# A nanobody interface on a MarR family regulator

A largely helical surface that mixes aromatic and aliphatic side chains with glutamates and amides poses two demands at once: a binder must cover nonpolar area while leaving the neighboring polar groups solvated or hydrogen-bonded. The site studied here belongs to a MarR family DNA-binding transcriptional regulator from Betaproteobacteria. All structures and binding effects described were predicted by computation, and none was measured.

Target sequence: MNFLPTLKNLVLTYQSFEQYSAPHIKSMGLTMTQFDVIATLGNQPPMTCKDLGDKTLVTKGTLTGVLERLHDKGIIHRSVNQADARSQMIGLTKKGQQLFEKVFPEHLQHLEKAFGQLSKQDLNELTNALQKLRAVFINQ

Starting nanobody (VHH) sequence: QVQLQESGGGLVQAGGSLRLSCAVSGISVSSYFMYWYRQAPGKQRELVAIITNLGNTNYADSAKGRFTISRDNTKNTVYLQMDNLKPEDTAVYYCNAVRGYDSYWGQGTQVTVSS

Residues are numbered sequentially along each chain, without an antibody numbering scheme. In the starting model, binder F33 in CDR1 lay against target N43, F100, E101, F104 and P105. In CDR2, T52, N56 and the L54 backbone hydrogen-bonded to target E101, while CDR3 reached target N43, L57 and F104. All substitutions were in the binder, and each variant was built from the current lead and compared with it.

## The CDR loops around target N43 and F104

V98Y/Y101R ranked far lower than the starting design. In CDR3, V98 had rested against target F104 and Y101 against target L57. The variant could not be placed reliably on the target, so crowding by the tyrosine and a poorly accommodated arginine charge remained only possible explanations.

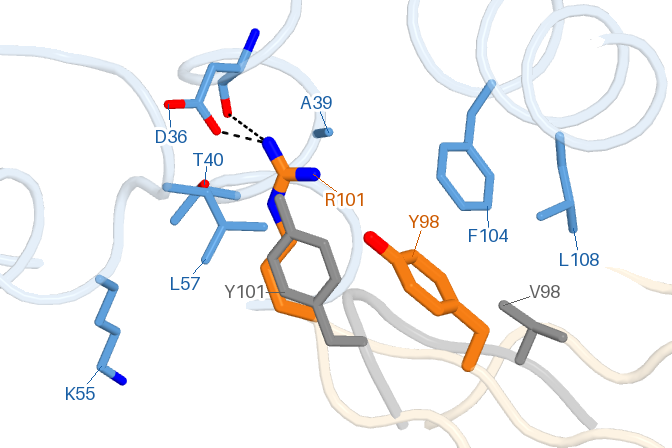
V98Y/Y101R near target L57, F104 and L108, with old side chains in gray, new ones in orange and target residues in blue. Here and below, any dashes link polar atoms that lie close in one sampled model; a bond that most other predictions lack is treated as absent in the text.

S31Y/F33V/T52Y ranked lower than the start. It removed both the broadly contacting ring of binder F33 and the T52 hydroxyl that bonded to target E101, and enlarged a residue that had only grazed target N43. No dependable binding geometry emerged to show which change mattered.

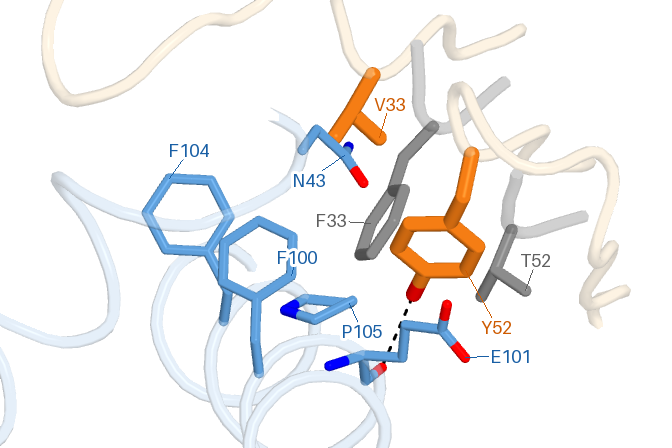
F33V/T52Y beside target F100, E101, F104 and P105.

With S31A/R99V/G100H, the design ranked lower. Binder R99 had packed against target N43, while S31 and G100 had lightly touched target N43 and F104, respectively. Replacing glycine may have restricted the CDR3 backbone, but the variant's placement was too uncertain to tell.

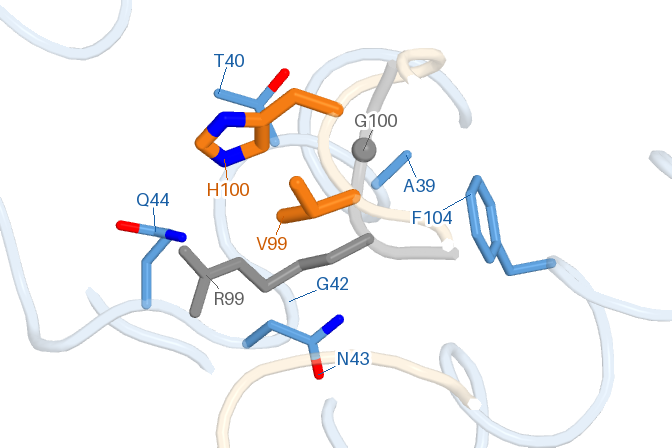
R99V/G100H near target N43, Q44 and F104.

V29S/S31G/N53V ranked far higher and became the current lead. In CDR2, V53 gave up the asparagine's hydrogen bond to target N43 but still packed there, and its backbone gained a hydrogen bond to target E101. In CDR1, position 29 still lacked a steady contact and position 31 still grazed target N43. Better seating of CDR2 was a plausible cause, although no substitution was isolated.

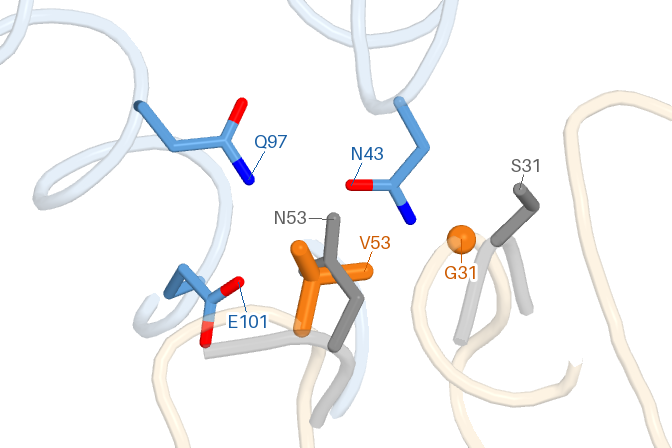
S31G/N53V with target N43, Q97 and E101.

## CDR2 and CDR3 near target E101, P105 and L57

N56K/Y101V ranked far below the current lead. Binder K56 lost the asparagine's faint contact with target E101, whereas V101 still met target L57 and framework Q44 gained packing against target Q117. These modest contact changes did not explain so large a drop.

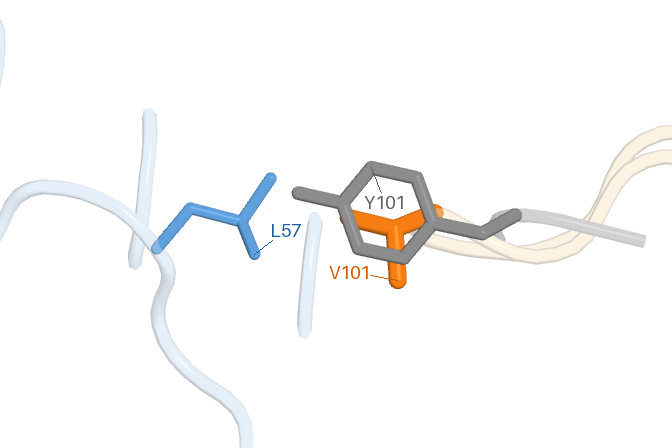
Y101V beside target L57.

The pair I50W/Y101V ranked far lower. W50 in CDR2 lay against target P105, as isoleucine had, while binder V101 had no persistent partner. The Y101V substitution shared with the preceding variant suggested a cost to losing the aromatic ring, though the bulk of tryptophan could also have contributed.

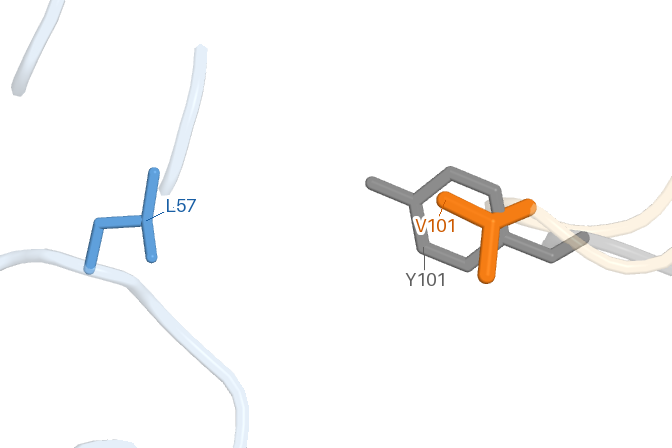
Y101V and target L57.

G31R/N56S ranked about level with the current lead and was not retained. Binder R31 only brushed target N43, like glycine before it, and S56 lost a marginal contact with target E101. Position 31 appeared peripheral enough to accommodate a long, charged side chain.

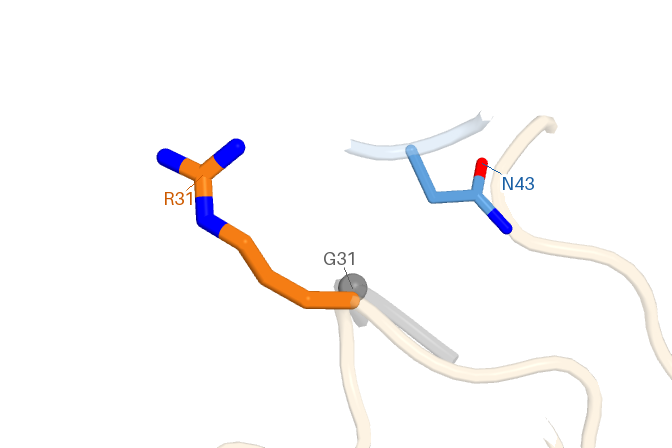
G31R near target N43.

## The CDR loops along target N43 and Q97–P105

For G31R/T52S/V53T, the ranking was lower. Binder S52 kept the hydrogen bond to target E101 but lost threonine's packing there, and T53 hydrogen-bonded to target N43 and E101. R31 remained peripheral. The missing methyl at position 52 or the cost of desolvating a hydroxyl at position 53 may have outweighed the added polar contact.

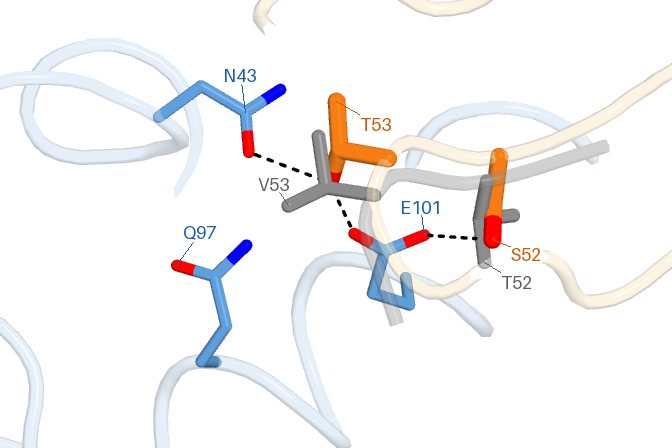
T52S/V53T with target N43, Q97 and E101.

F33V/I50V/V53I/L54W ranked far lower. It shrank the binder side chains at 33 and 50, which had covered target P105, and enlarged those at 53 and 54, whose backbones had bonded to target E101. This redistribution of bulk may have spoiled the fit, but the model yielded no trustworthy arrangement to inspect.

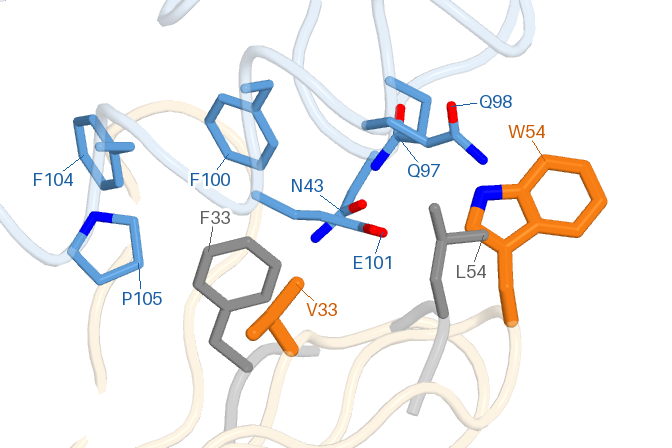
F33V/L54W near target Q97, Q98, E101, F104 and P105.

G31N/V53P/R99K/G100L left the ranking essentially unchanged, and the current lead stood. Binder P53 kept packing against target N43 but lost the backbone bond to target E101, consistent with proline's lack of an amide hydrogen. K99 loosened its contact with target N43, and framework L47 lost target Q109. A backbone bond between N31 and target N43, together with L100 packing against target A39, may have compensated.

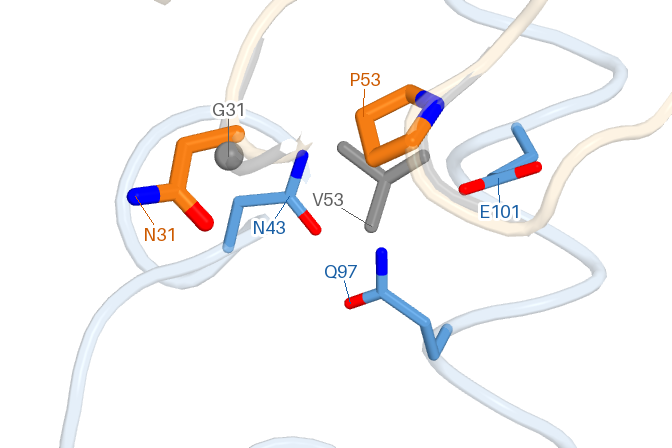
G31N/V53P beside target N43, Q97 and E101.

## The binder face opposite target F104–G116

I50M/Y101F ranked higher and was carried forward. Binder M50 preserved the contact with target P105, while F101 made no steady target contact, so packing against target L57 appeared dispensable. Unlike valine, phenylalanine retained an aromatic ring that might support the shape of CDR3, but the contacts did not account for the gain.

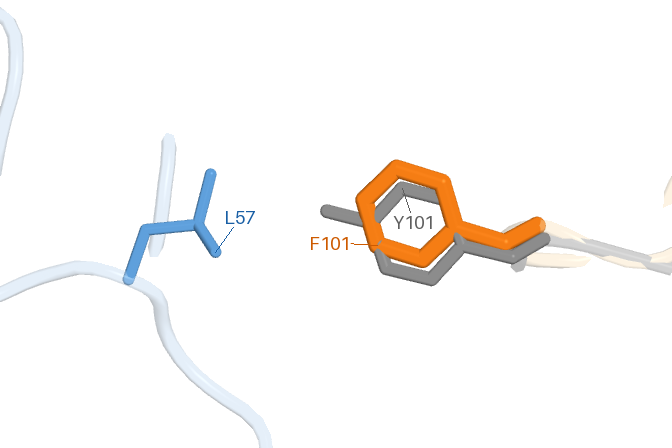
Y101F near target L57.

Adding V98I/R99Q produced a variant that ranked higher and became the current lead. The longer I98 lightly touched target L108 as well as F104, and binder F101 now packed against target F104. Q99 only grazed target Q44, where arginine had packed against target N43 and Q44. Binder V53 also lost its packing with target N43, and framework Q44 its bond to the target G116 backbone. Improved nonpolar coverage may have outweighed these losses.

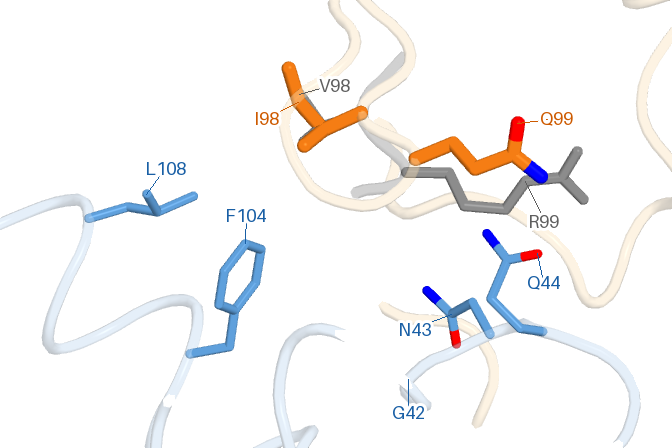
V98I/R99Q with target N43, Q44, F104 and L108.

F33S/T52A/N58T ranked far lower. Binder S33 offered a hydrogen bond to target N43 in place of extensive aromatic packing, and A52 still touched target E101 but had no hydroxyl to bond with it. Position 58 lacked steady contacts before and after. New contacts from binder V53 and I98 apparently could not replace those lost.

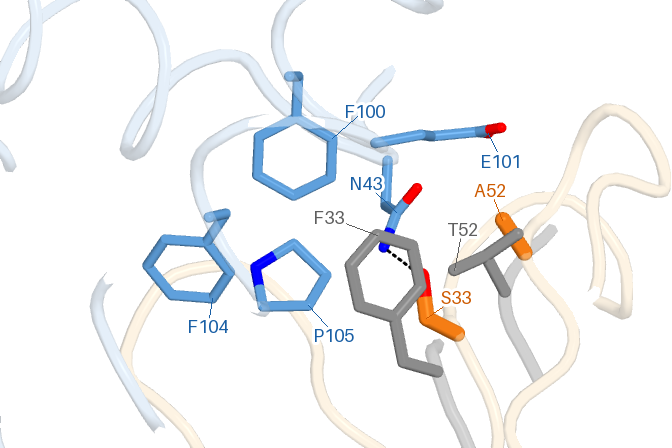
F33S/T52A beside target N43, F100, E101, F104 and P105.

S28D/Y35I/M50I/Q99R ranked higher and was adopted. The restored I50 and R99 packed against target P105 and N43, respectively. In CDR1, D28 had no steady partner, and I35 grazed target L108 but no longer P105. Framework Y37 gained packing with target E112, and framework Q44 bonded to the target K113 backbone and met target G116, while binder F101 lost target F104. A smaller residue at 35 may have let the framework settle closer, though this was not tested alone.

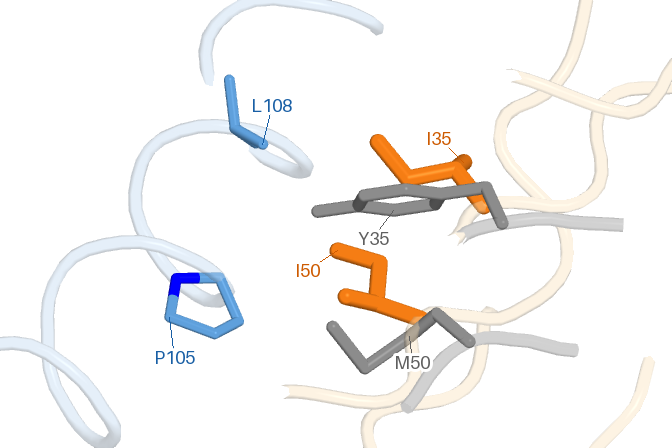
Y35I/M50I near target P105 and L108.

## CDR1 and CDR2 around target E101

G31N/F33V/T52A/Y59F ranked far below the current lead. Binder V33 still reached target F100 and F104 but no longer N43, E101 or P105. Both A52 and the unchanged binder N56 lost hydrogen bonding to target E101, while positions 31 and 59 stayed marginal. Reduced packing beside a poorly satisfied carboxylate was a likely explanation.

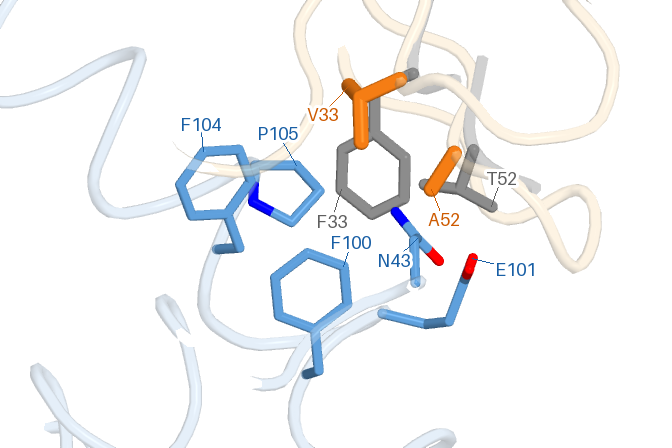
F33V/T52A with target F100, E101, F104 and P105.

T52G/L54I/N56Q/Y59F ranked lower. Binder G52 and Q56 lacked their predecessors' hydrogen bonds to target E101, although I54 kept its backbone bond and added contact with target Q98. F59 still only brushed target Q109. Farther away, framework R45 lost its bonds to the target F115 and G116 backbones, suggesting that changes in CDR2 had shifted the whole binder.

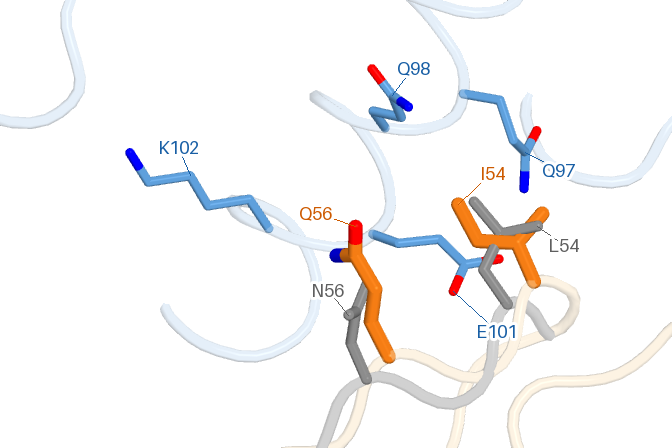
L54I/N56Q near target Q97, Q98, E101 and K102.

## The assembled interface

The best design was the S28D/Y35I/M50I/Q99R variant. It ranked far higher than the start, from which it differed by S28D/V29S/S31G/Y35I/N53V/V98I/Y101F, and its interface was predicted with confidence.

Final sequence: QVQLQESGGGLVQAGGSLRLSCAVSGIDSSGYFMIWYRQAPGKQRELVAIITVLGNTNYADSAKGRFTISRDNTKNTVYLQMDNLKPEDTAVYYCNAIRGFDSYWGQGTQVTVSS

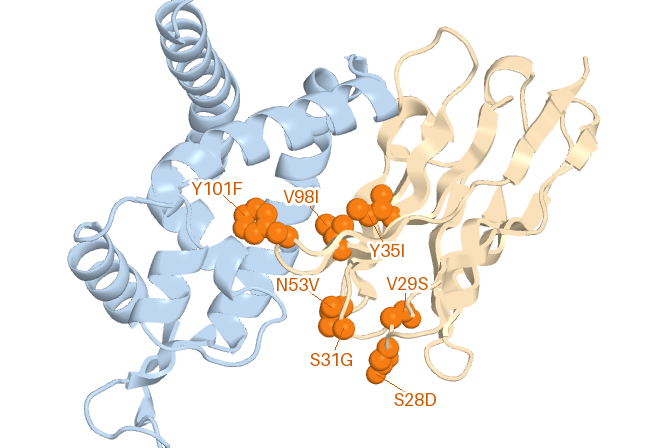
The final complex, with the target in pale blue, the binder in pale orange and side chains that differ from the start as orange spheres.

The predictions favored phenylalanine at binder position 33, spanning target F100, F104 and P105, beside a CDR2 that bonded to target E101 through T52, N56 and the backbones of V53 and L54. Medium-sized nonpolar residues suited position 50 against target P105, position 53 against target N43 and position 98 against target F104. The framework extended the interface: Y37 and L47 packed against target E112, R45 formed a salt bridge with it, and binder Q44 and R45 hydrogen-bonded to the nearby target backbone.

Binder positions 31 and 99 tolerated varied side chains. By contrast, every variant that replaced F33 or T52, removed the aromatic ring at 101, or placed a large aromatic residue at 50, 54 or 98 ranked lower. Although these substitutions always came with others, the predictions favored avoiding them and keeping the aromatic packing and the hydrogen bonds to target E101 intact together.